The starting design is a 122-residue nanobody that sits against strands and loops of hydroxymethylglutaryl-CoA reductase from a Candidatus Bathyarchaeota archaeon, mainly through its CDR3 loop. All structures and binding outcomes here are computed predictions, not measurements.

Target sequence: MASYYLPYVKGSMENVDLDEDGVKETLVLKFQNRVGSGTASVDLKVFVDGVDYTEKSSIKIADGEPKPLKPNMYVTSYYGDEIAILINHGGEVKPGKHKVTLKISVNWETYETTIEDEVK

Starting nanobody: EVQLVESGGGLVQPGGSLRLSCAASGFTDSITIVGWFRQAPGQEREFVALIQLPGGITDYEDSAKGRFTISRDNAKNTVYLQMNSLKPEDTGVYFCAAKVLLDDTDEVEDYWGQGTQVTVSS

Numbering is sequential along each chain, not by an antibody scheme. The binder's I33, F37, A97, K99 and D110 gather around the target's W108, while its T32, L101 and V108 rest against the target's Y74. Binder D106 and V108 make backbone-to-backbone hydrogen bonds with target Y74 and N72, respectively. Salt bridges join binder D106 to target K67, and binder E107 to target K70. Each variant is compared with the baseline, the best design so far, and every swap is in the binder.

Problem: Does the Q52->I + E107->T variant retain, exceed or fall short of the binding of the starting design?

Solution: It is predicted to exceed it, and both swaps enter the baseline. T107 gives up the salt bridge and instead lies against target K70 and N72. Position 52 stays peripheral, grazing target T39 as well as N107. Elsewhere, binder I33 and L50 gain contact with target A40 and W108, respectively, and binder K99 bonds to the backbone of target N107. Binder K99 and D110 lose their hydrogen bonds to target N72, and D110 no longer presses on target W108. The interface may settle more comfortably overall, but neither swap can be credited alone.

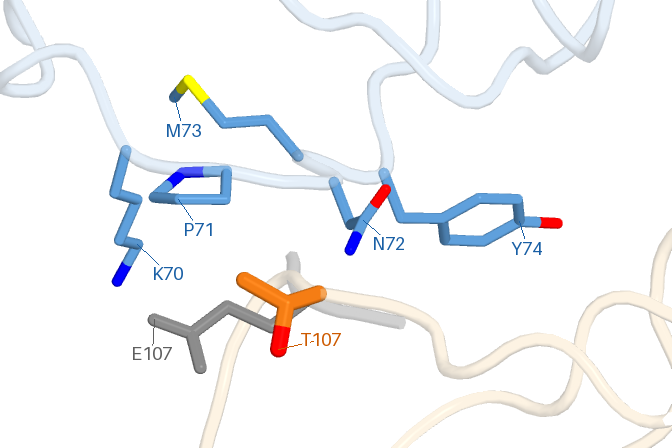
E107->T, with the old side chain in gray, the new one in orange, and target residues including K70 and N72 in blue. Throughout, dashed lines are the polar contacts of just the one model drawn; the description keeps to bonds found in a majority of the models.

Problem: Can you tell whether T32->P + L102->I makes this a weaker binder?

Solution: Not weaker; it is predicted to be stronger, and both swaps are kept. P32 leans on target Y74 as threonine did, and position 102 has no lasting target contact before or after. The contacts do not explain the gain, although a nonpolar proline might suit the tyrosine ring better.

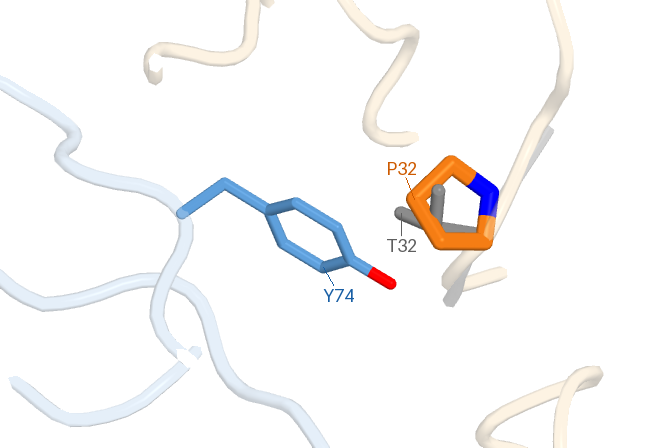
T32->P beside target Y74.

Problem: Would P32->V + T107->Q be a step backward?

Solution: No, it is a predicted step forward, and this variant becomes the baseline. V32 keeps the contact with target Y74. Q107 still lies along target K70 and N72 and adds a hydrogen bond to the backbone of target P71. Glutamine's longer reach plausibly helps, though valine may contribute too.

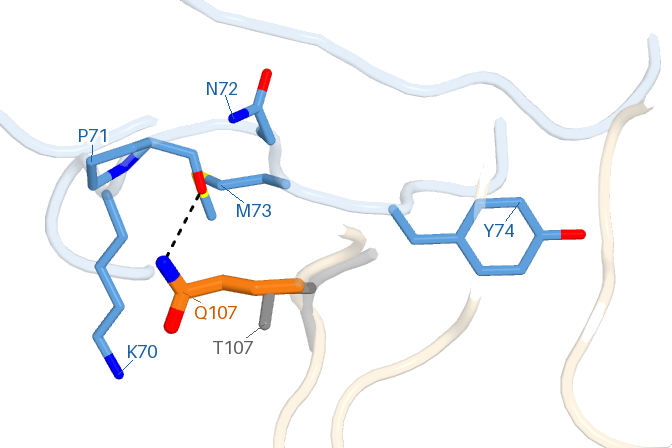
T107->Q beside target K70, P71 and N72.

Problem: Does I33->E + D110->W compromise recognition of the target?

Solution: Yes, predicted recognition suffers severely, so the baseline stands. I33 had nestled against target A40 and W108, and D110 had hydrogen-bonded to that tryptophan. The variant cannot be placed reliably, so its contacts are unknown. A charge in a nonpolar spot and a bulky ring replacing a small hydrogen-bond acceptor are both plausible causes.

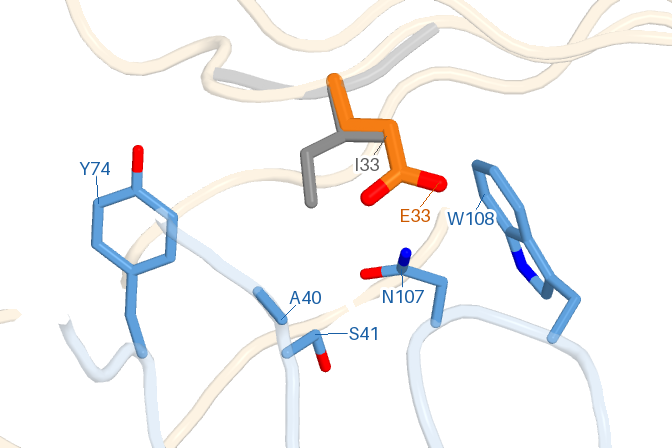
I33->E, overlaid on the baseline pose, near target A40 and W108.

Problem: Relative to the baseline, is K99->A + D106->S a tighter or a looser binder?

Solution: Much looser, by prediction, and it is set aside. K99 had stretched along target S41, N107 and W108, bonding to the backbone of N107; alanine reaches only W108. S106 keeps the backbone bond to target Y74 but loses the salt bridge to target K67. Target W108 also loses contact with binder L50 while gaining packing from binder D110. Either shortened side chain could account for the drop.

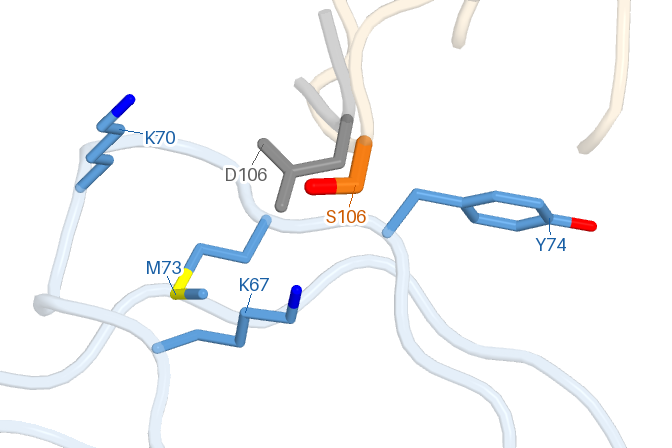
D106->S near target K67 and Y74.

Problem: Does I52->R + D110->L retain, exceed or fall short of the baseline's binding?

Solution: It falls far short in the prediction and is not kept. I52 had only brushed target T39 and N107, while D110 had bonded to target W108. No dependable pose emerges. Leucine's side chain cannot accept that hydrogen bond, and a long, charged arginine may also fit poorly at the rim.

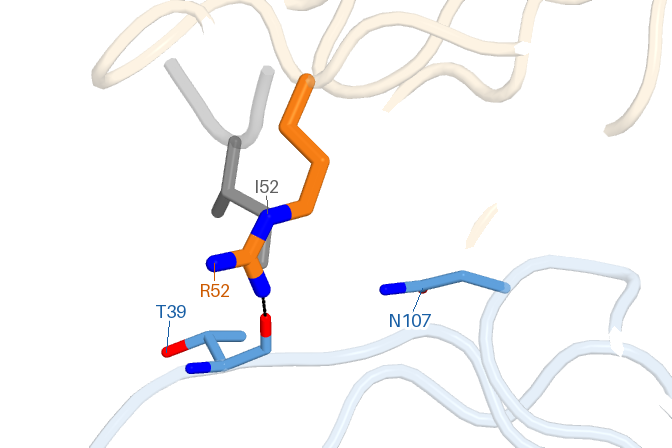
I52->R near target T39 and N107.

Problem: Would you say that K99->V + L101->Y weakens the binder?

Solution: Yes, it is predicted to be far weaker, and the baseline holds. K99 had spanned target S41, N107 and W108, and L101 had touched target Y74. With no trustworthy placement for the variant, we can only infer that valine is too short to replace lysine; the tyrosine's share is unknown.

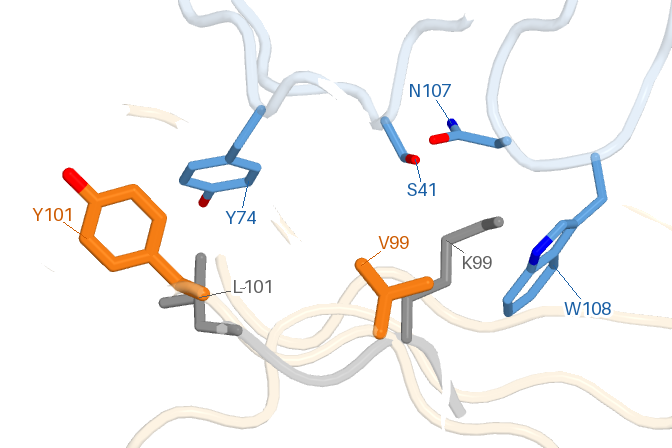
K99->V + L101->Y with target S41, Y74, N107 and W108.

Problem: Would A98->G + L101->F set this binder back?

Solution: No, predicted binding more or less stands still, and the baseline is unchanged. G98 skims target W108 as alanine did. F101 takes over leucine's contact with target Y74, which binder I33 now also meets. Position 101 appears to have room for an aromatic ring, with no evident benefit in this pairing.

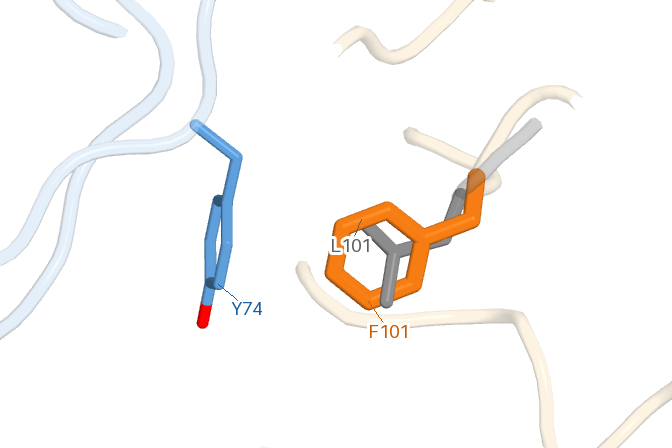
L101->F beside target Y74.

Problem: Is recognition of the target compromised by A97->V + V108->Q?

Solution: Yes, modelled recognition is badly compromised, and neither swap is kept. A97 had sat against target W108, while V108 had rested on target N72 and Y74 and paired with the backbone of N72. The variant has no convincing pose. Valine at 97 might crowd the tryptophan, or glutamine might spoil a compact nonpolar contact.

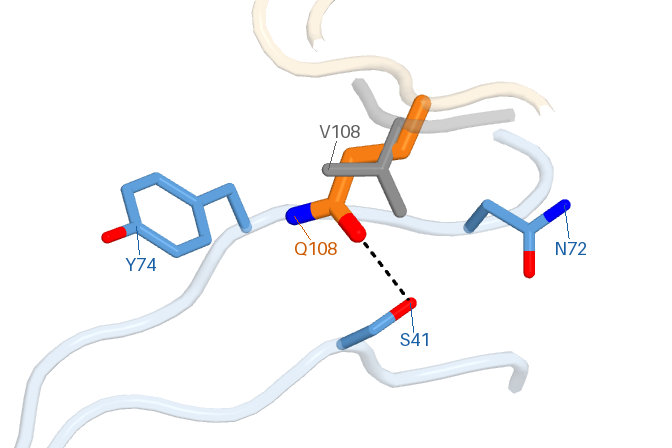
V108->Q among target S41, N72 and Y74.

Problem: Does I52->F + D106->S bind more tightly or more loosely than the baseline?

Solution: Far more loosely, as computed, so it is dropped. F52 now settles against target T39, and S106 holds the backbone bond to target Y74 without the salt bridge to target K67. Binder F47 gains contact with target E109 and binder K99 bonds to target S41, while binder I33 leaves target A40. The missing salt bridge is a likely cost, shared with the earlier serine variant.

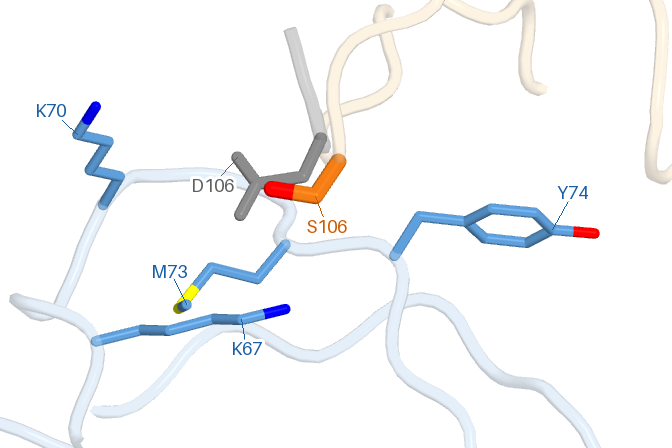
D106->S with target K67, K70 and Y74.

Problem: Does V32->T + Q107->E match, exceed or fall short of the baseline?

Solution: Its predicted binding falls far short, and the baseline stays. Both swaps restore starting residues. T32 still touches target Y74, and E107 regains the salt bridge to target K70 but loses the contact with target N72 and the bond to target P71. Binder K99 trades its hydrogen bond to target N107 for one to target S41. A salt bridge is no guarantee of improvement: the neutral amide may fit better, the nonpolar valine may matter, or both.

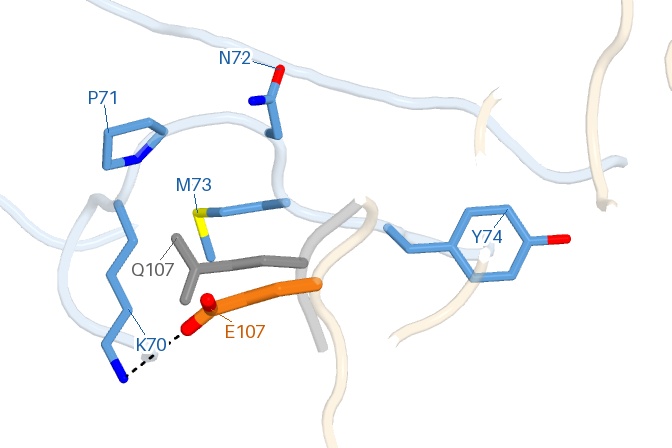
Q107->E beside target K70, P71 and N72.

Problem: Might G35->K + D110->F make this a weaker binder?

Solution: Yes, a much weaker one is predicted, and the swaps are discarded. G35 had lain just within reach of target W108, the hydrogen-bond partner of binder D110. The new contacts cannot be assigned with confidence, but lysine may not fit where glycine sat, and phenylalanine cannot replace aspartate's bond.

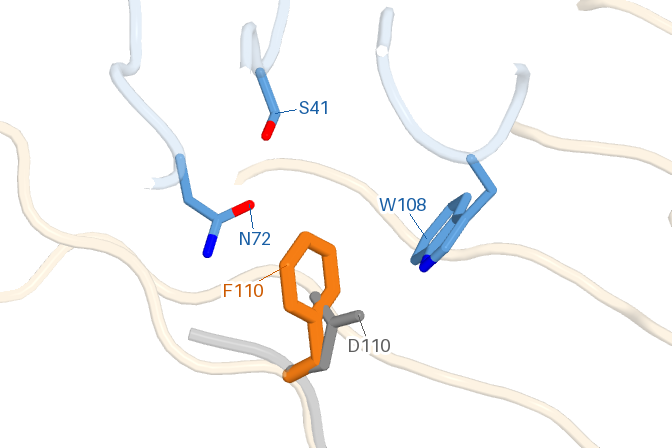
D110->F, overlaid on the baseline pose, near target S41, N72 and W108.

Problem: Would K99->V + L101->K be a move in the backward direction?

Solution: Yes, predicted binding worsens sharply, and the baseline remains. No reliable pose is found. Valine presumably forfeits K99's reach across target S41, N107 and W108, while K101 brings a charge to where leucine met target Y74. A lysine two positions along does not appear to substitute for the one removed.

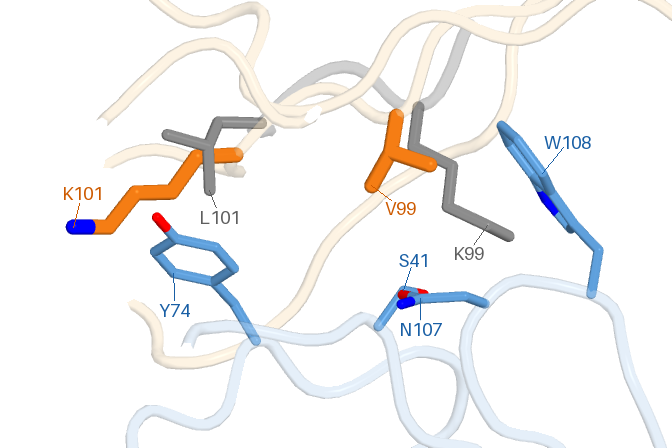
K99->V + L101->K with target S41, Y74, N107 and W108.

Problem: Does G35->R + V108->S impair recognition of the target?

Solution: Yes, greatly, according to the prediction, and it is not carried forward. The variant's placement is uncertain. Arginine may overfill the space that G35 left beside target W108. Serine could in principle keep the backbone bond to target N72, but it offers less nonpolar surface than valine to target Y74.

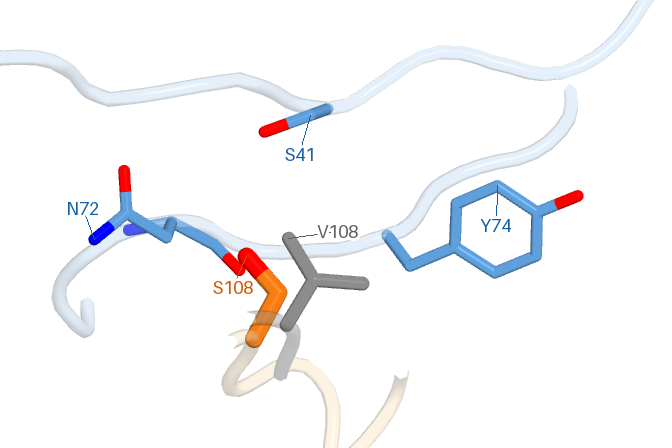
V108->S, overlaid on the baseline pose, near target N72 and Y74.

Problem: Next to the baseline, is I33->F + D106->T tighter or looser?

Solution: Looser, as modelled, so the baseline is kept. F33 retains isoleucine's contacts with target A40 and W108 and adds target T39, S41 and Y74. T106 preserves the backbone bond to target Y74 but loses the salt bridge to target K67. The decline is milder than in the serine variants, so the wider packing may partly offset the lost charge, though no variant separates the two.

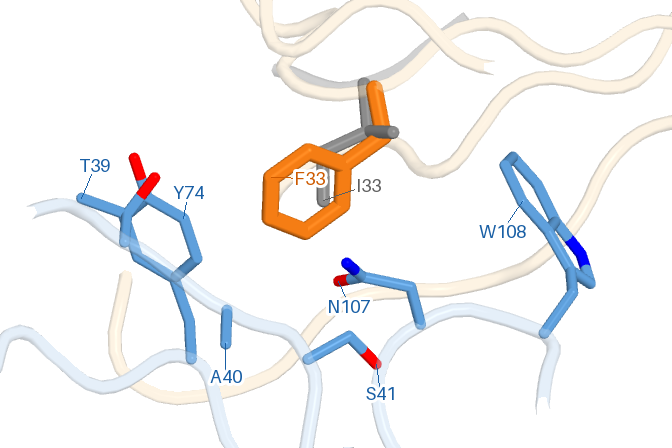
I33->F among target T39, A40, S41, Y74 and W108.

Problem: Does L50->F + K99->L retain, exceed or fall short of the baseline's binding?

Solution: It is predicted to fall far short and is set aside. F50 keeps contact with target N107 but loses target W108. L99 touches only that tryptophan, giving up target S41 and N107, including the backbone hydrogen bond. Binder D110 also loses its bond to target W108. Nonpolar bulk alone seems unable to maintain this part of the interface.

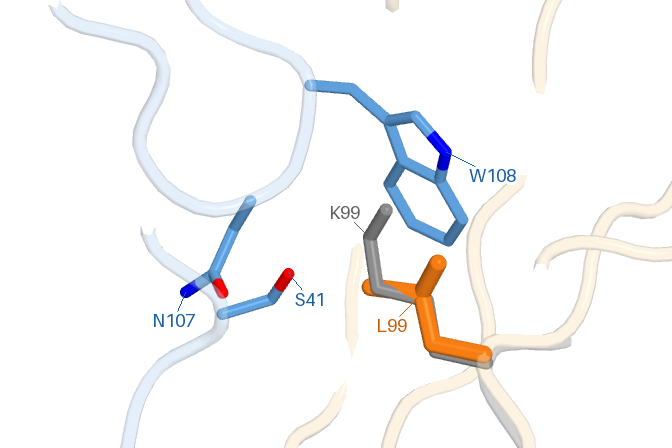
K99->L beside target S41, N107 and W108.

The best design overall is the third variant, which differs from the start by T32->V + Q52->I + L102->I + E107->Q. Its predicted binding is far better than that of the start, and its interface is modelled with confidence.

Final nanobody: EVQLVESGGGLVQPGGSLRLSCAASGFTDSIVIVGWFRQAPGQEREFVALIILPGGITDYEDSAKGRFTISRDNAKNTVYLQMNSLKPEDTGVYFCAAKVLIDDTDQVEDYWGQGTQVTVSS

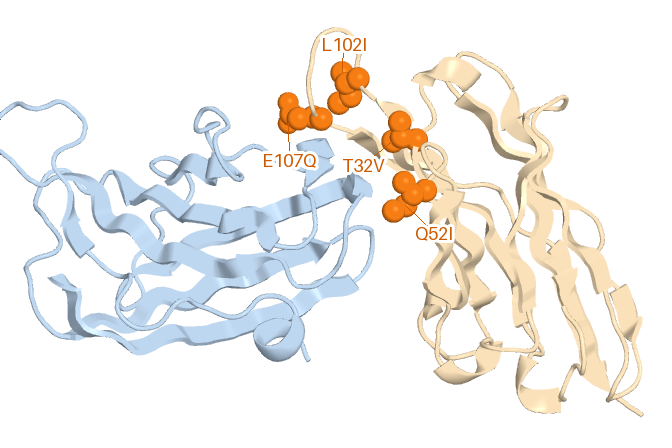
The final complex, with the target in pale blue, the binder in pale orange, and side chains that differ from the start as orange spheres.

What, then, does this target want? Because the swaps come in pairs, preferences at single positions are inferences. Around target W108, the predictions favor a close enclosure of binder I33, F37, L50 and A97, with a long lysine at 99 reaching the backbone of target N107 and an aspartate at 110 bonding to the tryptophan. Around target Y74, they favor nonpolar binder residues: valine at 32 and 108, and leucine or phenylalanine at 101.

Along the target stretch from K67 to Y74, they favor backbone pairing through binder positions 106 and 108, an acidic side chain at 106 for target K67, and a neutral glutamine at 107 for the backbone of target P71. They argue against large or charged newcomers at binder position 35, a charge at 33, polar replacements at 108, and the loss of binder K99, D106 or D110, since every variant lacking one of those three is predicted to bind less well.